Designing a minibinder against a Bacteroidota polyketide cyclase

This site on a polyketide cyclase from Bacteroidota presents a largely greasy surface: a helical stretch rich in methionine, phenylalanine and other nonpolar residues, with loops beside it and a few polar groups around it. The chemical problem is to cover that surface closely without crowding it or stranding polar groups away from water. All structures and outcomes here are model predictions, untested by experiment.

The target sequence: MTSTKKIFNAKDYTNAPQQLRKTRLINAPIEEVWDVVANHGGMTEWMPMISHVELTKPNANGEFTEGCERECQFGPDLLKEKIVFWDAPYGYAYQIADMHLVKDHVGYIQLQPKGSGTEVIWTQYFYPNSNFAMNFVARQIMMPGVMSKALKNLGKQVA

The starting design, a 94-residue minibinder: DDDDDDDDDSFDLTESEKKTVKKAVKLIKKLAKKGAKKELKEVAKQFVKFVVLAGDPTSLEIELLEEFLMIMKADDDKELLEYVKSGFIKIEKQ

This is the structural model for those sequences.
């Protein structure tokens, strides 16, 4: 066995603290879950509030893996994102360019085999960038809700 | 066939969820009491828009929307009250 799982370390990409973490056990093999997760354009099918995804820049190898850029329409906000870590089929990390809600953002979607299924662990790091009431509601209610709904939808899509 | 056995129906929030709602309500009431109408409108509008666009609202989201209605009615802010009410209607139609 020569395959080596890469190690993701958020500190390589941000000094911001972990703000959000959601986990879901999905009843499908890791390769099937990864095929959906790794499909940038397919996010519109499972990610709430994402209405459009555009792959704006391939990496140096012409690929839409580590080093590529994408834009995601998230409700009223256009999120400009760079893929900064890619370890198929175990996960990828992305950075959202600073915007009115978040600063120094890194998101990490990790997949790992668990029994006959796949555990998906989604973690987000950032500094909140709005007023204190909005930051609290966004971090404690709104974003956990989106993340839980997304992971539930992901499970339905691979079923 | 929900494999999450926690009691998270619309009326049975976990202790952590209840604490989160209480903190959110306290912050919103503080804004209303200070006369911070602009900030209150921003939070309410963003939250309603978020819940409508995300769909499939959670117990927490519903509870906070209900608290917004109560606060807005007590504050007699008709414009904001109608905005929050319209959010509930859109959610019910999903």

The binder's first helix lies against target Phe136, its second runs from target Met134 to Met49, and its third meets target Ile141 and Lys149. Each mutant is made from the best design so far, called the parent, and is compared with it.

The first mutant combines Q46F and F47L in the second helix, where Gln46 rests against target Met134 and Phe47 covers target Val137, Ile141 and Met142. It comes out far behind in the prediction, with no reliable placement on the target, and is dropped. Added bulk at 46 or the loss of the ring at 47 could be responsible.

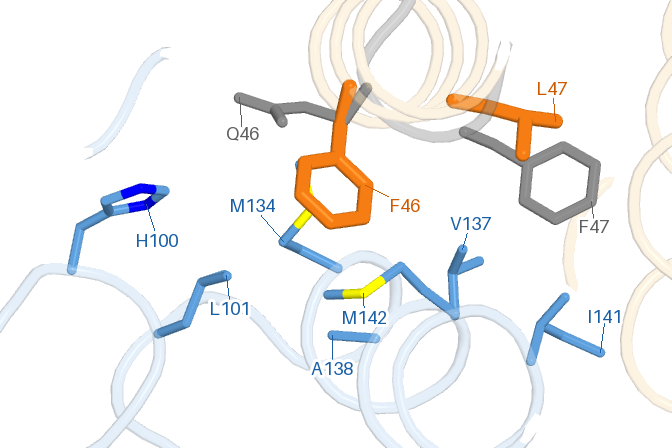
Q46F and F47L near target Met134, Val137, Ile141 and Met142, with old side chains gray, new ones orange and target residues blue. Here and below, any dashes link polar atoms that lie close in one sampled model; the text counts only contacts that most of the models share.

Next come L31S and L60I. Leu31, in the first helix, only grazes target Ala133, while Leu60, in the third, leans on target Ile141. The pair is predicted to be neutral, so the parent stays. Ser31 has no lasting contact, Ile60 still meets Ile141, and binder Glu39 gains a contact with target Asn131. Trimming a marginal side chain and exchanging nonpolar isomers apparently disturb little.

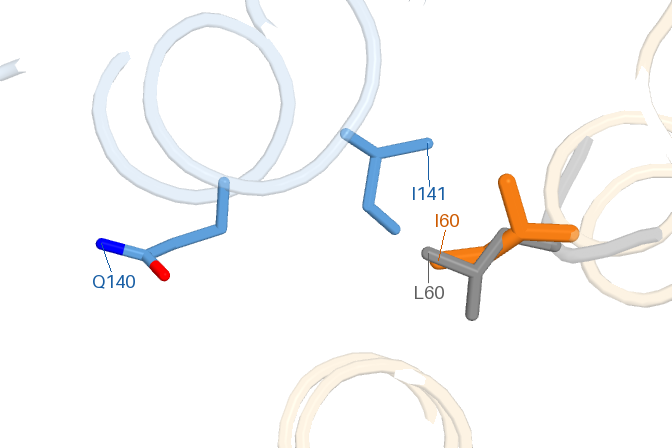
L60I beside target Gln140 and Ile141.

A54T alters the end of the second helix, where the methyl group of Ala54 touches target Met49. The mutant scores far below the parent and is discarded. No dependable complex emerges, perhaps because threonine brings both a branch and a hydroxyl into a snug, nonpolar spot.

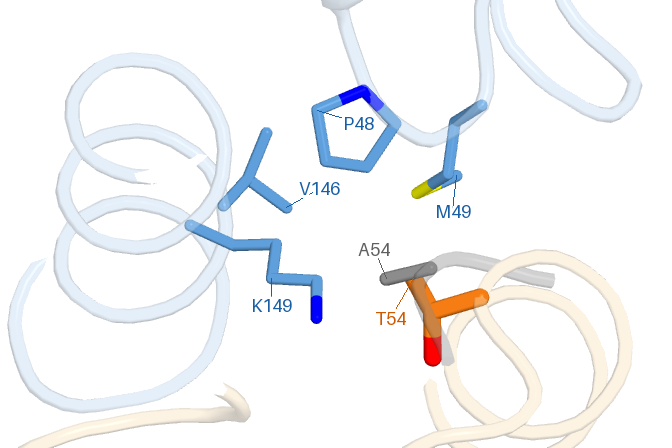
A54T among target Pro48, Met49, Val146 and Lys149.

K23L and A54E together change Lys23, which lies along target Phe136 from the first helix, and Ala54 at target Met49. Binding is predicted to be much worse, and neither edit is kept. The model cannot place this binder with confidence. A carboxylate against methionine is a plausible cause, though the leucine may contribute.

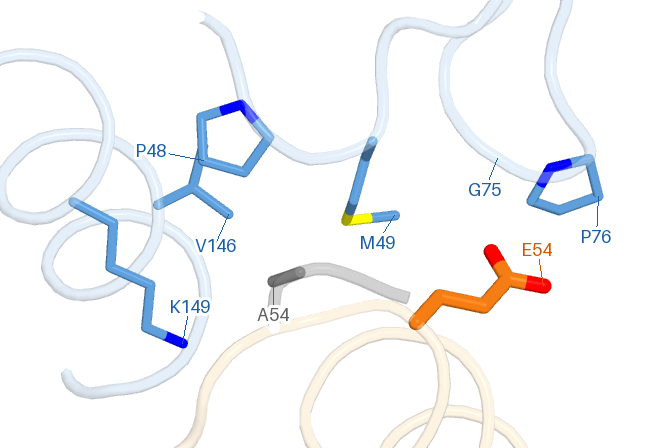
A54E near target Pro48, Met49 and Val146, with the mutant laid onto the parent's pose.

Two first-helix edits, A24K and L31Y, replace the alanine touching target Phe136 and the leucine at the fringe of target Ala133. The combination is predicted to be strongly deleterious and is set aside. Its position on the target is uncertain. Both side chains grow, and either could hold the helix away from the surface.

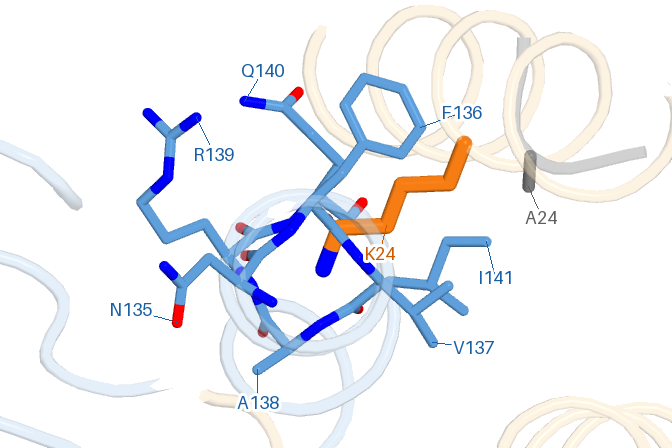
A24K by target Phe136, Val137 and Ile141, with the mutant superimposed on the parent's pose.

In T20Y with L53I, the outgoing Thr20 of the first helix contacts target Phe136, Gln140 and Ile141, and Leu53 of the second contacts target Met49 and Gly75. The prediction puts this mutant far behind, and the parent stands. There is no trustworthy pose to inspect. Tyrosine may be too large, or isoleucine's branch next to the backbone may suit the helix poorly.

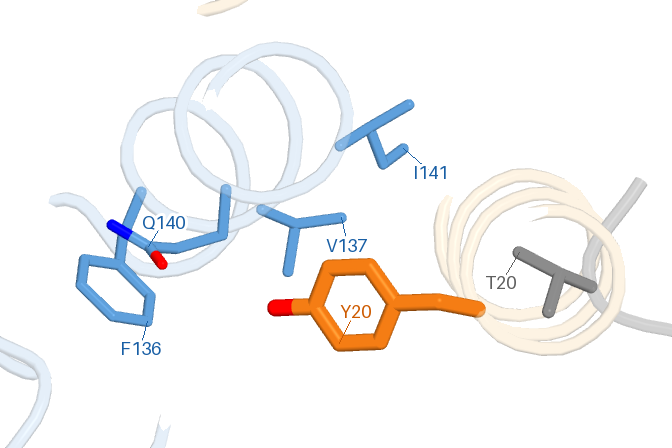
T20Y with target Phe136, Val137, Gln140 and Ile141.

L27I rearranges a first-helix side chain that sits against target Phe132 and Phe136. This mutant is predicted to bind better and becomes the parent. Ile27 keeps both aromatic neighbours and also reaches target Ala133. Since size and polarity hardly change, the gain probably comes from shape, with the shifted methyl group fitting this patch more closely.

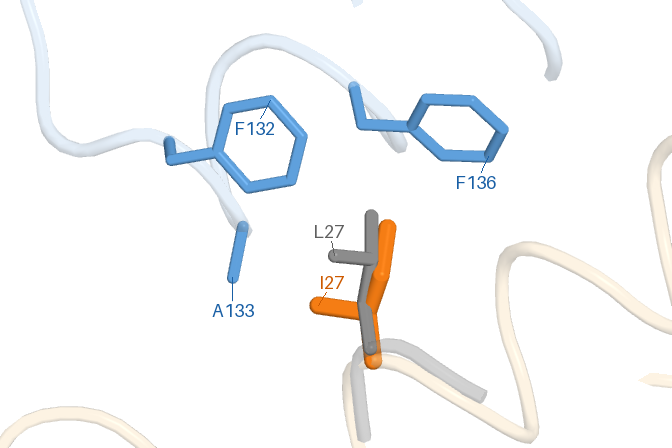
L27I against target Phe132, Ala133 and Phe136.

A54G removes the methyl group that meets target Met49. The edit is predicted to be highly deleterious and is not adopted. The binder no longer docks convincingly. Glycine gives up a nonpolar contact and makes the backbone more flexible, and either effect could unsettle the end of the helix.

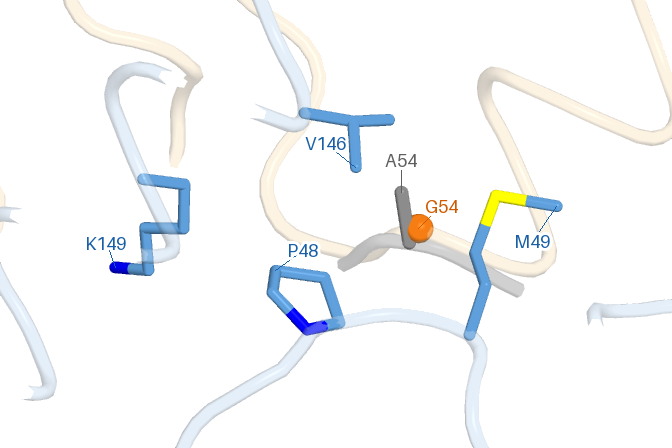
A54G near target Pro48, Met49, Val146 and Lys149.

With F47V, a small branched side chain replaces the ring spanning target Val137, Ile141 and Met142. The mutant scores below the parent, which is retained. Val47 reaches only Met142. It is still nonpolar, so the likely cost is the surface left uncovered at Val137 and Ile141.

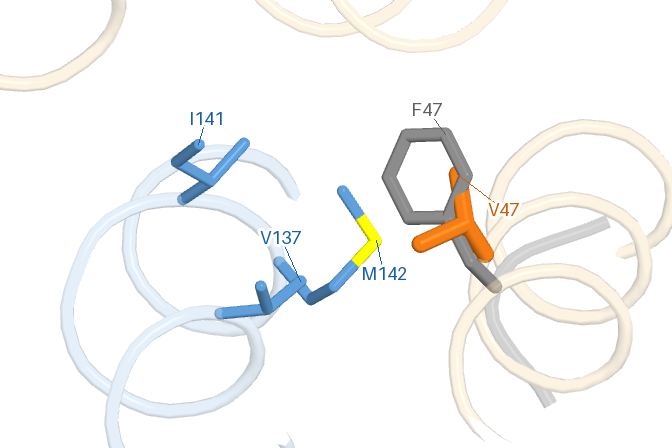
F47V facing target Val137, Ile141 and Met142.

A54K and G55R change adjacent residues: Ala54 touches target Met49, and Gly55, in the following loop, hydrogen-bonds through its backbone to target Lys149. The pair comes out far behind in the prediction and is dropped. No credible binding arrangement is found. Positive charges near Lys149 may be repelled, and the turn may need glycine's freedom, but the edits cannot be judged separately.

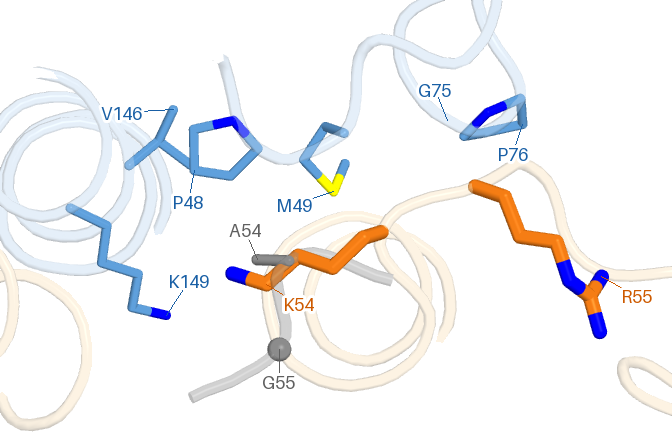
A54K and G55R near target Met49, Val146 and Lys149, with the mutant overlaid on the parent's pose.

A24R, made alone, puts arginine where alanine lies against target Phe136. Predicted binding is far worse, so Ala24 remains. The model settles on no clear complex. The helix probably passes too close to the target here to admit a long, charged side chain, which could also explain the earlier mutant containing Lys24.

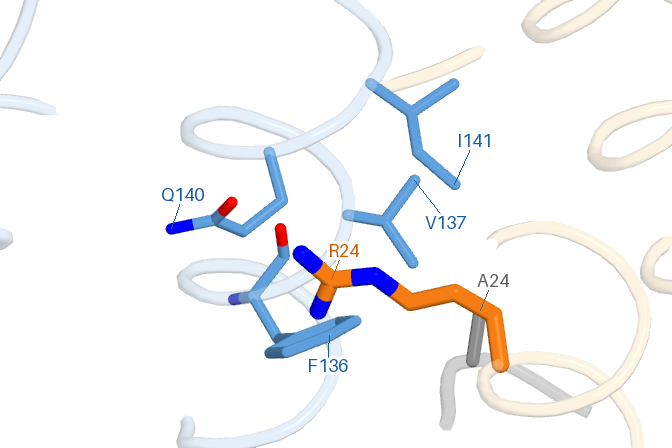
A24R by target Phe136, Val137 and Ile141, with the mutant placed on the parent's pose.

A24G and L53V shrink both the alanine at target Phe136 and the leucine at target Met49 and Gly75. Together they score far below the parent and are discarded. The pose is again unreliable. Glycine and valine both favor helices less than the residues they replace, so weakened helices may matter as well as lost contact.

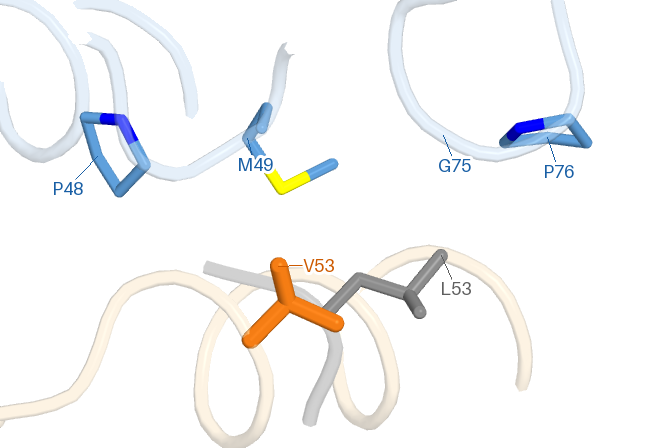
L53V near target Pro48, Met49, Gly75 and Pro76.

A54V adds two methyl groups to the side chain touching target Met49. It is predicted to be deleterious and is not kept. Val54 meets both Met49 and target Pro48, and binder Asp9 gains a salt bridge to target Lys152, so the new contacts do not explain the decline. Valine does less harm than the similarly sized threonine, which suggests that this spot tolerates extra bulk poorly and polar bulk even less.

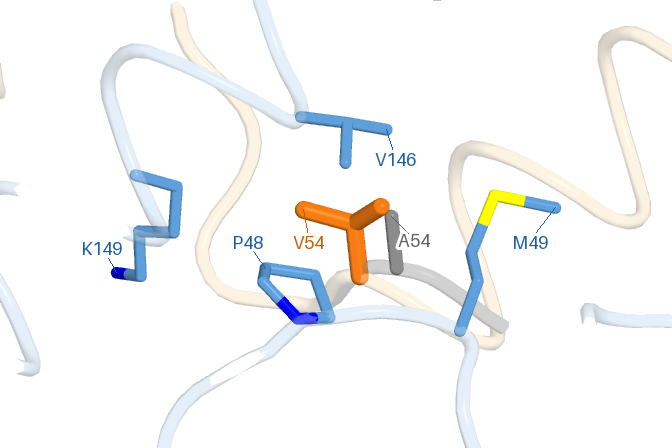
A54V alongside target Pro48, Met49, Val146 and Lys149.

T20I and L53E shift polarity in opposite directions. Thr20 adjoins target Phe136, Gln140 and Ile141, while Leu53 adjoins target Met49 and Gly75. The mutant comes out ahead in the prediction, and both edits pass into the parent. Ile20 contacts only Ile141 in this model, Glu53 keeps Met49 but not Gly75, and binder Lys49 loses touch with target Pro76. These losses do not account for a gain. Isoleucine may suit the greasy Ile141 better, and glutamate may leave its charge in water at the rim, but neither can be credited alone.

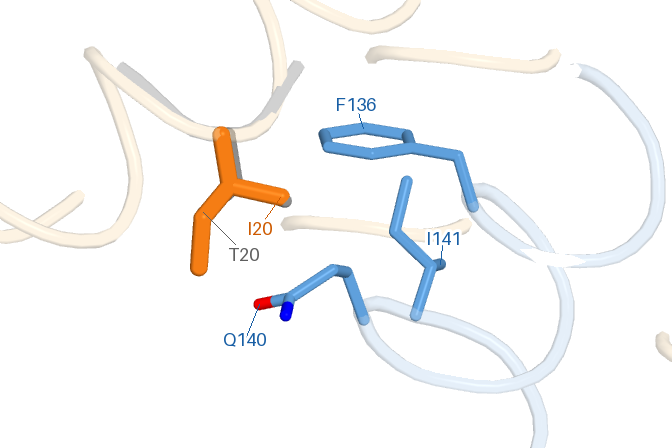
T20I next to target Phe136, Gln140 and Ile141.

D5S removes a charge from the binder's acidic N-terminal tail, where Asp5 only brushes target Arg24. The score is about level with the parent's, and the edit is left behind. Ser5 makes a similarly faint contact with target Thr23. This position seems too loosely engaged for its charge to matter much.

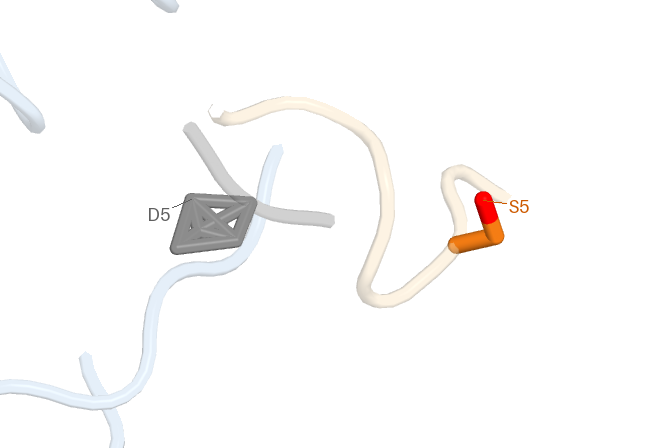
D5S, with the parent laid onto the mutant's pose and no target residue close enough to be drawn.

F50K replaces a second-helix ring nestled among target Met49, Met142 and Val146. The mutant is predicted to bind far worse, and Phe50 stays. No secure placement results. Lysine lacks the ring's broad face and would presumably have to bury its charge among nonpolar side chains.

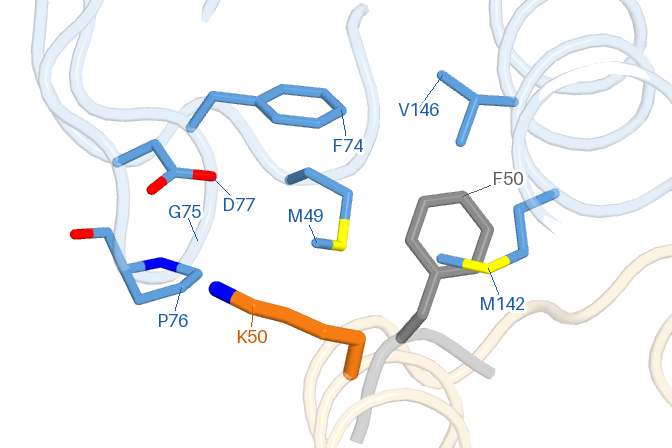
F50K among target Met49, Phe74, Met142 and Val146, with the mutant superimposed on the parent's pose.

Q46T shortens the polar side chain resting on target Met134. It is predicted to be beneficial and is carried forward. Thr46 touches target Met142 as well as Met134, while binder Glu42 gains contact with Met134 and binder Phe50 with target Met143. The compact side chain may let the second helix settle closer to these methionines, offering them a methyl group in place of an amide.

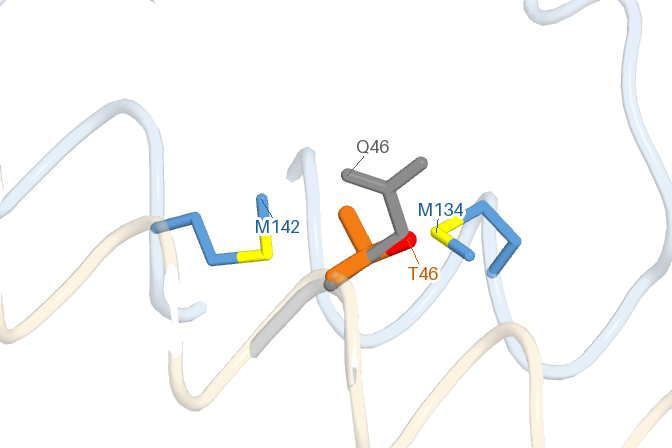
Q46T with target Met134 and Met142.

F47L, now on its own, exchanges the ring over target Val137, Ile141 and Met142 for leucine. It scores far below the parent and is dropped. Leu47 retains only Met142, and binder Leu60 loses target Ile141, although binder Lys49 regains target Pro76. As with valine, an aliphatic side chain seems unable to span the patch, and this edit may have been enough to sink the first mutant. Leucine's setback is larger than valine's, but their parents differ and their own contacts do not explain the gap.

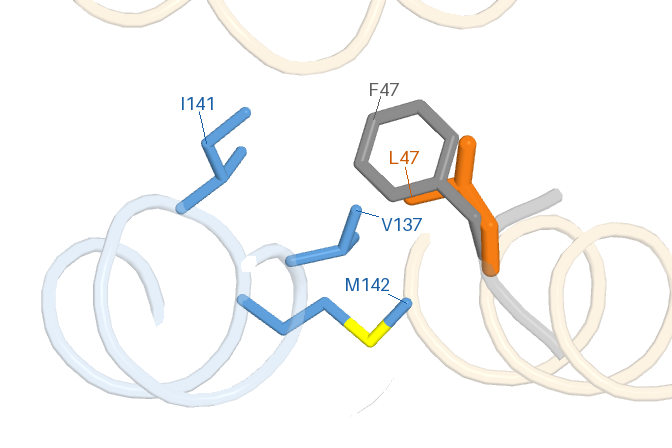
F47L opposite target Val137, Ile141 and Met142.

The best design overall carries T20I, L27I, Q46T and L53E, and comes out far ahead of the start in the prediction. Its interface is modelled with confidence, and in this final model Ile20 touches target Phe136 and Gln140 as well as Ile141.

The final sequence: DDDDDDDDDSFDLTESEKKIVKKAVKIIKKLAKKGAKKELKEVAKTFVKFVVEAGDPTSLEIELLEEFLMIMKADDDKELLEYVKSGFIKIEKQ

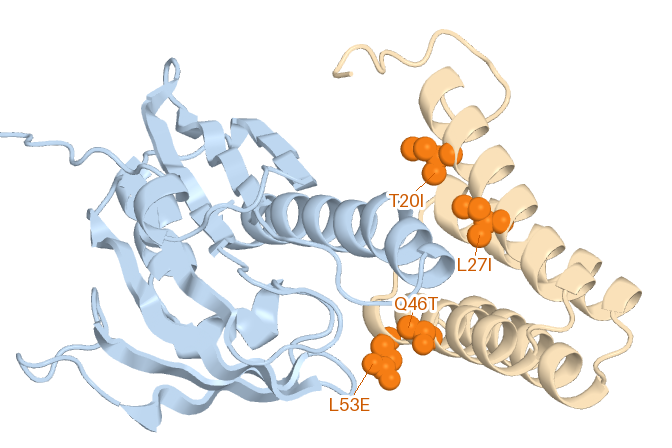
The whole final complex, with the target pale blue, the binder pale orange and side chains that differ from the start as orange spheres.

For this target, the predictions favor an aromatic core on the binder's second helix: Phe47 across target Val137, Ile141 and Met142, and Phe50 against target Met49, Phe74, Met142, Met143 and Val146. Around it they favor compact, closely fitted side chains, with isoleucine at 27 beside target Phe132, Ala133 and Phe136, and threonine at 46 by the target's methionines. Isoleucine at 20 and glutamate at 53 are favored as a pair. Alanine is the preferred residue of those tried at 24, facing target Phe136, and at 54, facing target Met49.

The final model also holds target Lys149 through the binder's Gly55 backbone and a salt bridge from its Glu61, though neither interaction is probed alone. Binder positions 5, 31 and 60 appear to tolerate the modest changes tried. The predictions argue against smaller aliphatic residues at 47, a lysine's charge at 50, long charged side chains at 24, and either growing or removing the methyl group at 54.